The starting design was a 66-residue minibinder with two helices, set against an H-NS histone family protein from Salipiger sp. PrR003. Its first helix lay along a target helix, while the second reached across further helical surface to the target's loops.

Target sequence: MALDINLQEMDKAELTELSKKVTKALEDYDARKKVEARAAAEALAKEHGYTLTELLEAGGTKGSKGAPKYADPANQANTWTGRGRKPKWVEAHLEAGHDLEELAIAS

Starting binder: SMKMKKLKKRLKFLKELKKLNKKLIKELEAGNPKGDEKVDQQVQRYYMFQDFLQNLIKKTEKKIAQ

A model of the two together, with the target as the first chain:
Amino acid sequence: MALDINLQEMDKAELTELSKKVTKALEDYDARKKVEARAAAEALAKEHGYTLTELLEAGGTKGSKGAPKYADPANQANTWTGRGRKPKWVEAHLEAGHDLEELAIAS
Amino acid sequence: SMKMKKLKKRLKFLKELKKLNKKLIKELEAGNPKGDEKVDQQVQRYYMFQDFLQNLIKKTEKKIAQ
Repeated sequence: MALDINLQEMDKAELTELSKKVTKALEDYDARKKVEARAAAEALAKEHGYTLTELLEAGGTKGSKGAPKYADPANQANTWTGRGRKPKWVEAHLEAGHDLEELAIAS
Repeated sequence: SMKMKKLKKRLKFLKELKKLNKKLIKELEAGNPKGDEKVDQQVQRYYMFQDFLQNLIKKTEKKIAQ
């Protein structure tokens, strides 16, 4: 069924309120998709006798097989896999004209 | 054989979990346009998990090929 809203019968106050509700619904949409994706992974793990949390911990505690690629020289606890959003300390390093490879964690 | 069936079942599970983990990463990033650092750190943990799963998949495929 196509969406059928009669916008021309609404006054400015009603249109403003609708706009706020649509904006909120879009933000909630992203949150719902995140929850759904996590739930699917959790359900699959549970079917095989695991929790997703314990599998994530197994991947993290081995370190060497999912190890981050880069570390902040000022604070070794700050690490980055090289994927996703660049951390601020990586951006600052590059903006200063330095090479990303200088941040690489030694083998 | 029974060992081969267990290995193939494990491989199917690992591949499906990797697909779901990739989807979760995608949705987490789509929901974080403002760059909340807590979400970014969470995404990094899932990227590490992705690599862990890929390594397990490679090991399982090697055993099946033996």

All structures and binding outcomes here were computed, and none was measured. Target residues are marked as such; all others belong to the binder.

In helix 1, Phe13, Leu17, Leu20 and Leu24 covered the target from Ala37 to Tyr50. In helix 2, Tyr46 and Phe49 met target leucines, while Asp40, Gln44, Tyr47 and Asp51 held the target's Trp80–Arg85 loop. Each candidate was made from, and compared with, the best design so far, called the reference.

Candidate 1 combined p.Leu20Glu and p.Leu24Ala. Leu20 had rested on target Ala40, Ala41 and Leu44, and Leu24 on target Ala37 and Arg38. Computed binding went down. The binder could not be placed reliably, probably because a charge and a shortened side chain suited this largely nonpolar surface poorly.

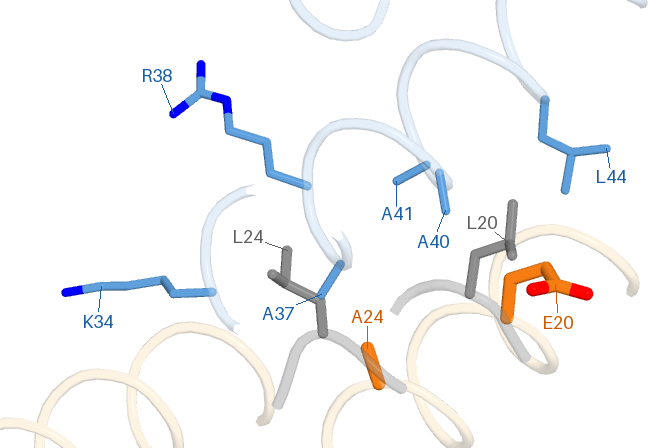
Substitutions p.Leu20Glu and p.Leu24Ala, with old side chains gray, new ones orange, and target residues including Ala37, Ala41 and Leu44 blue. Here and below, any dashes link polar atoms that lie close in one sampled model; a bond that most other predictions lack is treated as absent in the text.

Candidate 2 carried p.Gln42Glu and p.Phe52Tyr in helix 2. Gln42 had grazed target Arg38, and Phe52 had covered target Ala58 and Gly59. The pair was predicted to be helpful and entered the reference. Tyr52 kept the same contacts, while Glu42 formed a salt bridge with target Arg38, a plausible source of the gain.

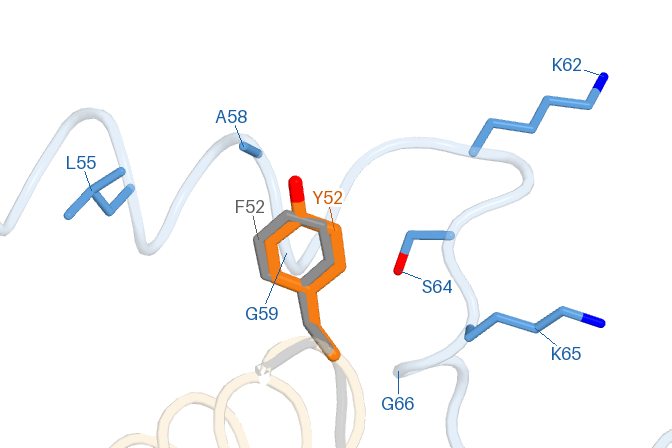
Substitution p.Phe52Tyr beside target Ala58 and Gly59.

Candidate 3 introduced p.Lys9Ile and p.Leu17Gln in helix 1, where Lys9 had brushed target His48 and Leu17 had pressed against target Leu44. The predicted loss was large, and no dependable binding arrangement emerged. A polar amide may have disrupted the hydrophobic face, though the two effects were not separated.

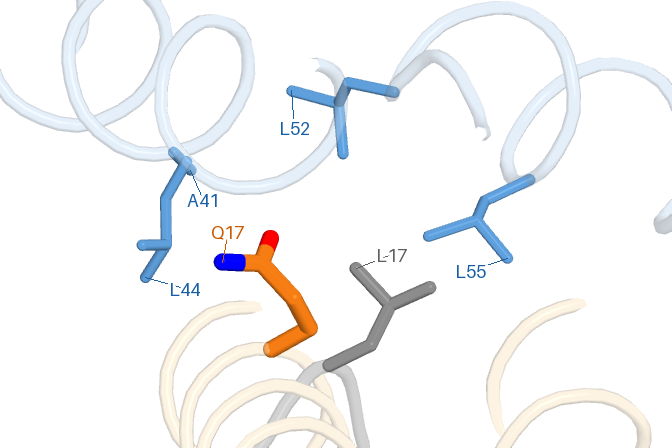
Substitution p.Leu17Gln near target Ala41, Leu44 and Leu52.

Candidate 4 paired p.Glu27Val in helix 1 with p.Asn55Asp in helix 2. The old residues had touched target Lys33 and Lys65, respectively. Computed binding went up, and both substitutions were kept. Val27 contacted target Lys33 and Lys34, Asp55 stayed against target Lys65, and Glu42 gained a salt bridge to target Lys34. Valine may have suited the lysines' hydrocarbon stems, and aspartate the nearby positive charge.

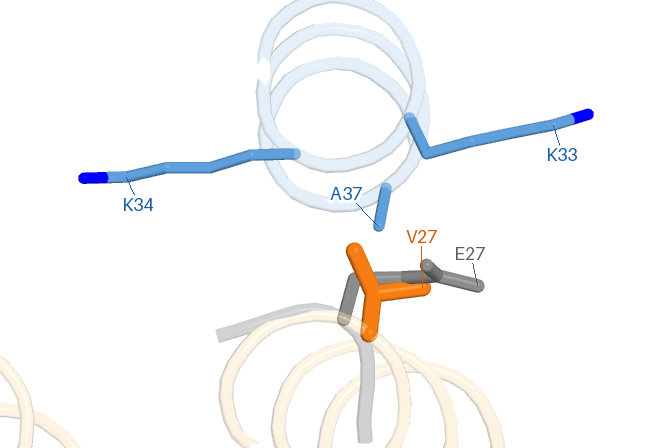
Substitution p.Glu27Val beside target Lys33, Lys34 and Ala37.

Candidate 5 combined p.Glu42Leu and p.Tyr52Phe. Glu42 had paired with target Lys34, and Tyr52 had lain on target Ala58 and Gly59. This was predicted to impair binding severely. Phe52 preserved the packing, but Leu42 found no lasting partner, suggesting that the missing charge mattered.

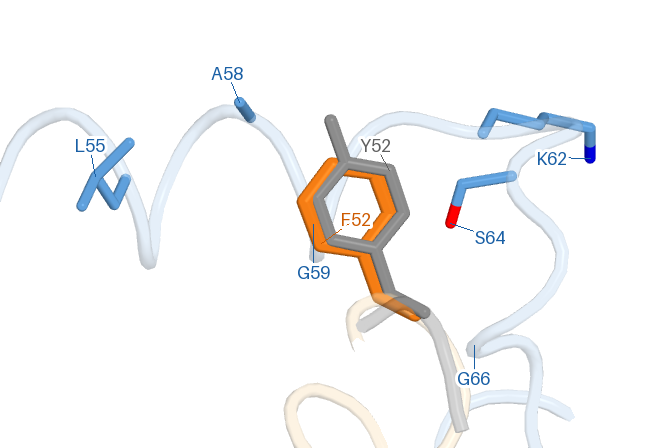
Substitution p.Tyr52Phe near target Leu55, Ala58 and Gly59.

Candidate 6 carried p.Glu16Trp in helix 1 and p.Asp51Tyr in helix 2. Glu16 had leaned on target Leu44, and Asp51 had formed a salt bridge with target Arg83. Computed binding fell sharply, and the binder's placement was uncertain. Either the added bulk or the removal of an ion pair could have been responsible.

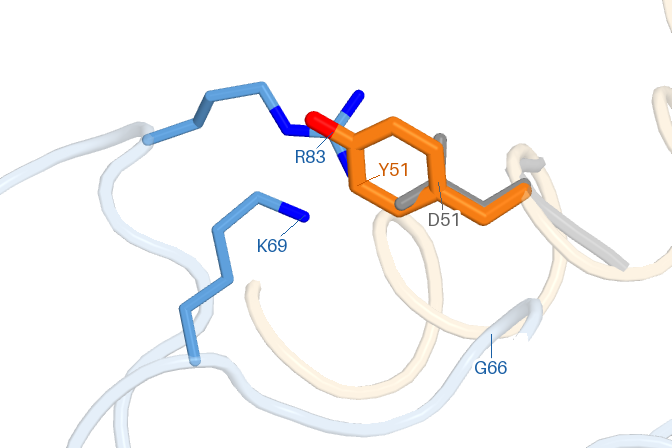
Substitution p.Asp51Tyr, overlaid on the earlier design's pose, near target Gly66, Lys69 and Arg83.

Candidate 7 removed two hydroxyls through p.Tyr46Phe and p.Tyr52Phe. Tyr46 had hydrogen-bonded to target Arg38 and touched target Leu56; Tyr52 had covered target Ala58 and Gly59. The pair was predicted to be harmful. Both rings kept their packing, so the lost hydrogen bond was the likeliest cause.

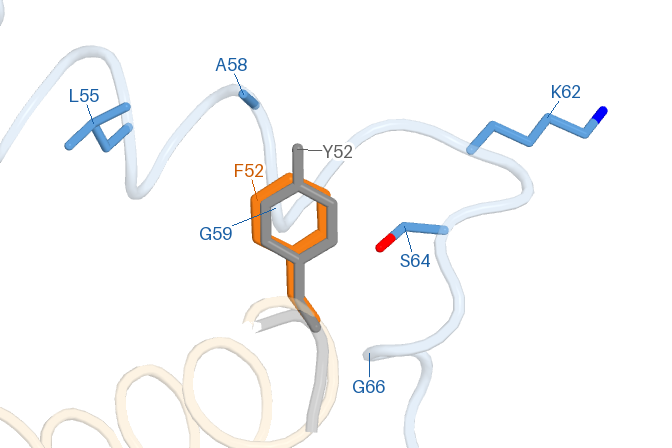
Substitution p.Tyr52Phe with target Ala58, Gly59 and Lys62.

Candidate 8 joined p.Ala30Val in helix 1 to p.Gln44Asp. Ala30 had only skimmed target Asp30, whereas Gln44 had contacted target Trp80 and Thr81, hydrogen-bonding to that threonine and to the target backbone at Thr81 and Arg83. A predicted loss followed. Val30 made no stable contact, and Asp44 instead formed a salt bridge with target Arg85, around which several contacts shifted. The shorter acid apparently could not replace glutamine's hydrogen bonds.

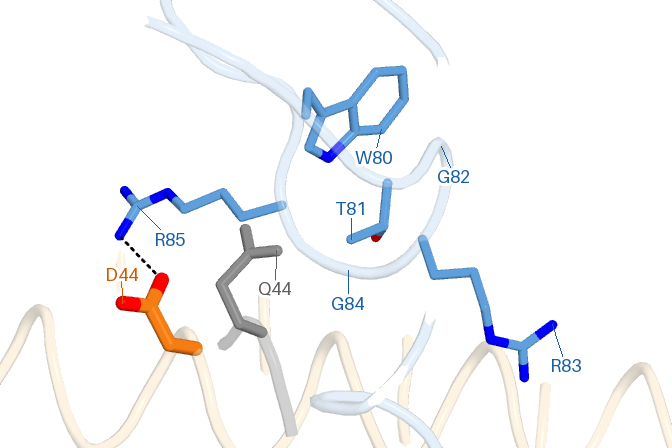
Substitution p.Gln44Asp against the target's Trp80–Arg85 loop.

Candidate 9 introduced p.Glu16Val and p.Asp40Lys. Glu16 had touched target Leu44, and Asp40 had made a salt bridge with target Arg85. Computed binding dropped steeply, with no trustworthy model of the complex. Repulsion between lysine and arginine was plausible, although position 16 may also have contributed.

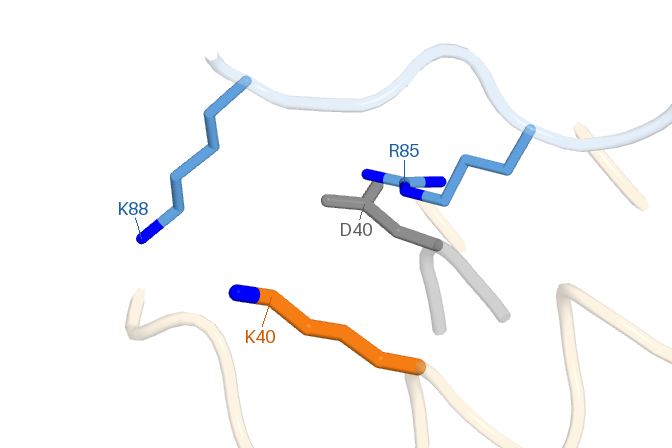
Substitution p.Asp40Lys near target Arg85 and Lys88.

Candidate 10 carried only p.Phe13Tyr, at a ring nestled among target Leu44, Ala45, His48 and Tyr50. It was predicted to be very harmful. Tyr13 retained only target Leu44 and His48. Farther away, Met48 gained target Ala67, but Leu24 lost target Arg38 and Glu42 lost its bridge to target Lys34. The site probably could not accommodate a hydroxyl without shifting the binder.

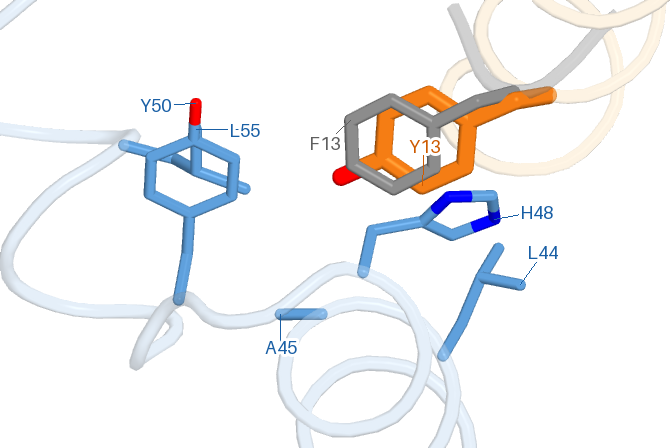
Substitution p.Phe13Tyr among target Leu44, Ala45, His48 and Tyr50.

Candidate 11 combined p.Lys9Arg and p.Tyr52Phe. Lys9 had scarcely reached target His48, and Tyr52 had rested on target Ala58 and Gly59. Computed binding stayed about level, so the reference stood. Arg9 brushed target Glu47 and His48, and Phe52 packed as tyrosine had, suggesting that little had changed.

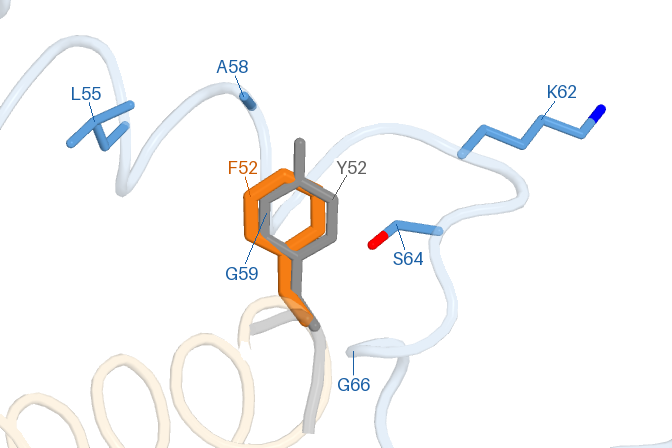
Substitution p.Tyr52Phe beside target Ala58, Gly59 and Ser64.

Candidate 12 isolated p.Lys9Arg, at the light contact with target His48. It was predicted to be harmless but brought no gain and was not kept. Arg9 still only grazed that histidine. By inference, p.Tyr52Phe was also neutral, pointing to position 42 in candidates 2 and 5 and position 46 in candidate 7.

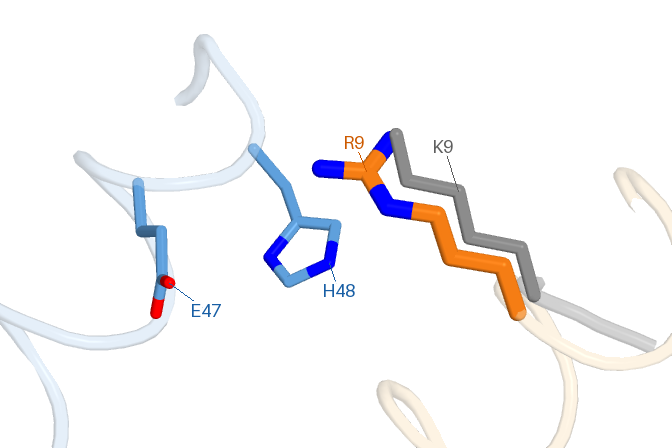
Substitution p.Lys9Arg near target Glu47 and His48.

Candidate 13 introduced p.Phe49Leu, where the ring had met target Leu52, Leu55 and Leu56. It was predicted to improve binding and became the reference. Leu49 kept target Leu55 and Leu56, and Arg45 now also reached target Leu56. The smaller side chain may have let the helices settle together more comfortably.

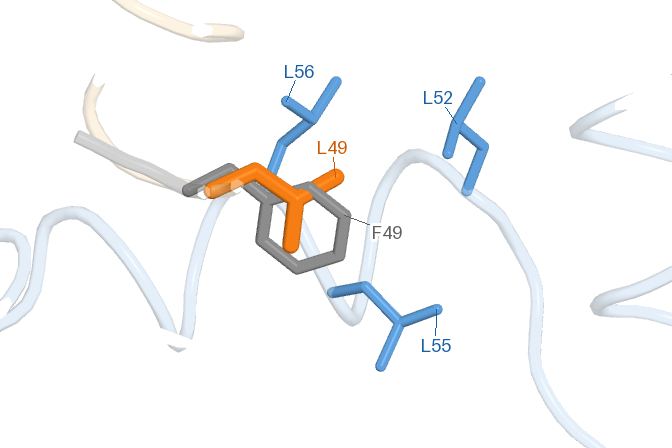
Substitution p.Phe49Leu facing target Leu52, Leu55 and Leu56.

Candidate 14 placed p.Pro33Gln in the binder's connecting loop, where proline had lightly touched target Arg85. Computed binding declined. Gln33 made the same faint contact, while Tyr52 gained target Lys62 and Met48 lost target Gly66. The contacts offered no clear explanation; proline's rigidity may have steadied the loop.

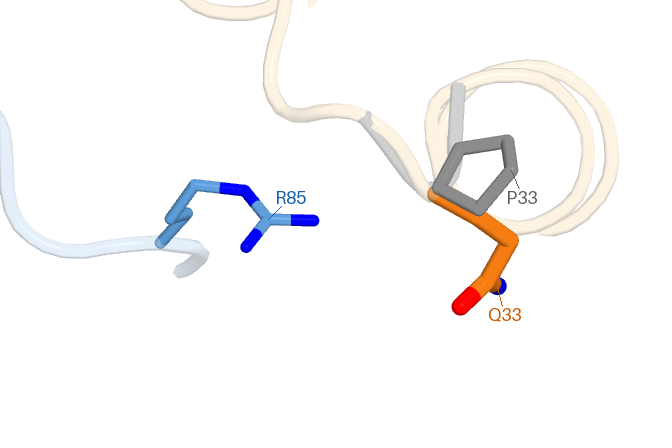
Substitution p.Pro33Gln near target Arg85.

Candidate 15 paired p.Val27Met with p.Met48Leu in helix 2. Val27 had contacted target Lys33 and Lys34, and Met48 target Gly66 and Pro68. The result was a large predicted loss. Met27 traded target Lys34 for Ala37, Leu48 added target Ala67 and Thr81, and Tyr47 lost its backbone hydrogen bond with target Arg83. Altered side-chain shapes may have disturbed the hold on the loop, but neither substitution was tested alone.

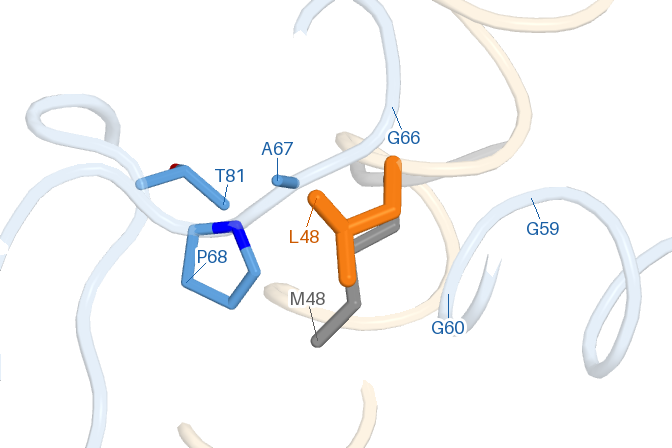
Substitution p.Met48Leu among target Gly66, Ala67, Pro68 and Thr81.

Candidate 16 carried p.Glu42Gln and p.Leu49Phe. Glu42 had bridged target Lys34 and Arg38, and Leu49 had sat against target Leu55 and Leu56. Computed binding went far down. Gln42 merely brushed target Lys34, Phe49 regained target Leu52, and Arg45 left target Leu56. Both reversions probably contributed, given the earlier results at these positions.

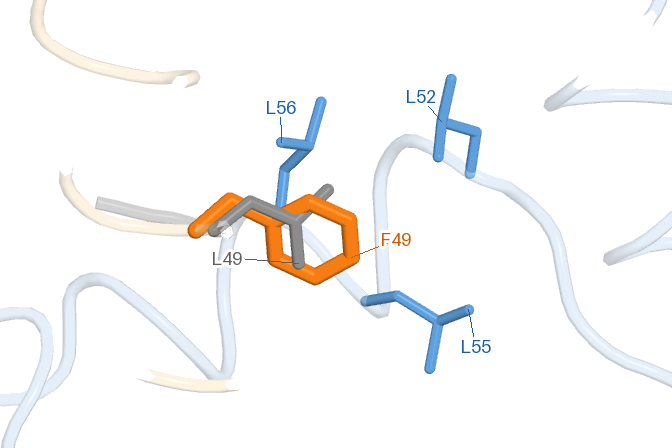
Substitution p.Leu49Phe beside target Leu52, Leu55 and Leu56.

The best design overall was candidate 13, carrying p.Glu27Val, p.Gln42Glu, p.Phe49Leu, p.Phe52Tyr and p.Asn55Asp. Its predicted binding was far better than the starting design's, and its interface was modelled with confidence.

Final binder: SMKMKKLKKRLKFLKELKKLNKKLIKVLEAGNPKGDEKVDQEVQRYYMLQDYLQDLIKKTEKKIAQ

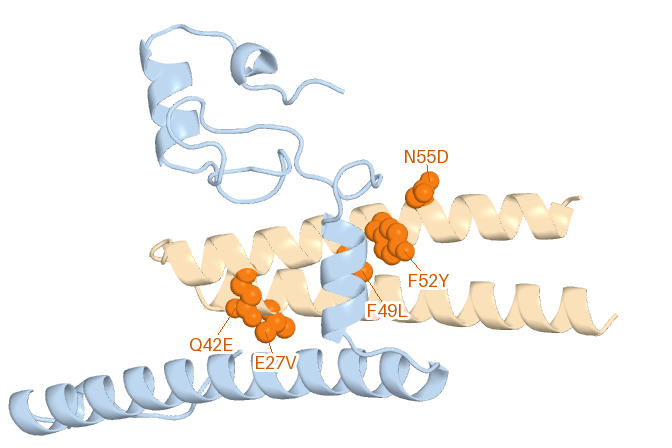
The final complex, with the target pale blue, the binder pale orange and side chains that differ from the start as orange spheres.

For this target, the predictions favored a nonpolar face on helix 1, with phenylalanine at 13 and leucines at 17, 20 and 24. On helix 2 they favored leucine over phenylalanine at 49, and acids facing basic residues: Glu42 for target Lys34 and Arg38 and, less certainly, Asp40 for target Arg85 and Asp51 for target Arg83. They also supported keeping the hydrogen bonds of Gln44, Tyr46 and Tyr47, and proline at 33. Val27 and Asp55 were favored as a pair, while either tested ring served at 52 and either lysine or arginine at 9. The changes to avoid, by these predictions, were adding polarity to the hydrophobic face, even one hydroxyl, removing the salt-bridging acids, and trading hydrogen bonds to the target loop for other contacts.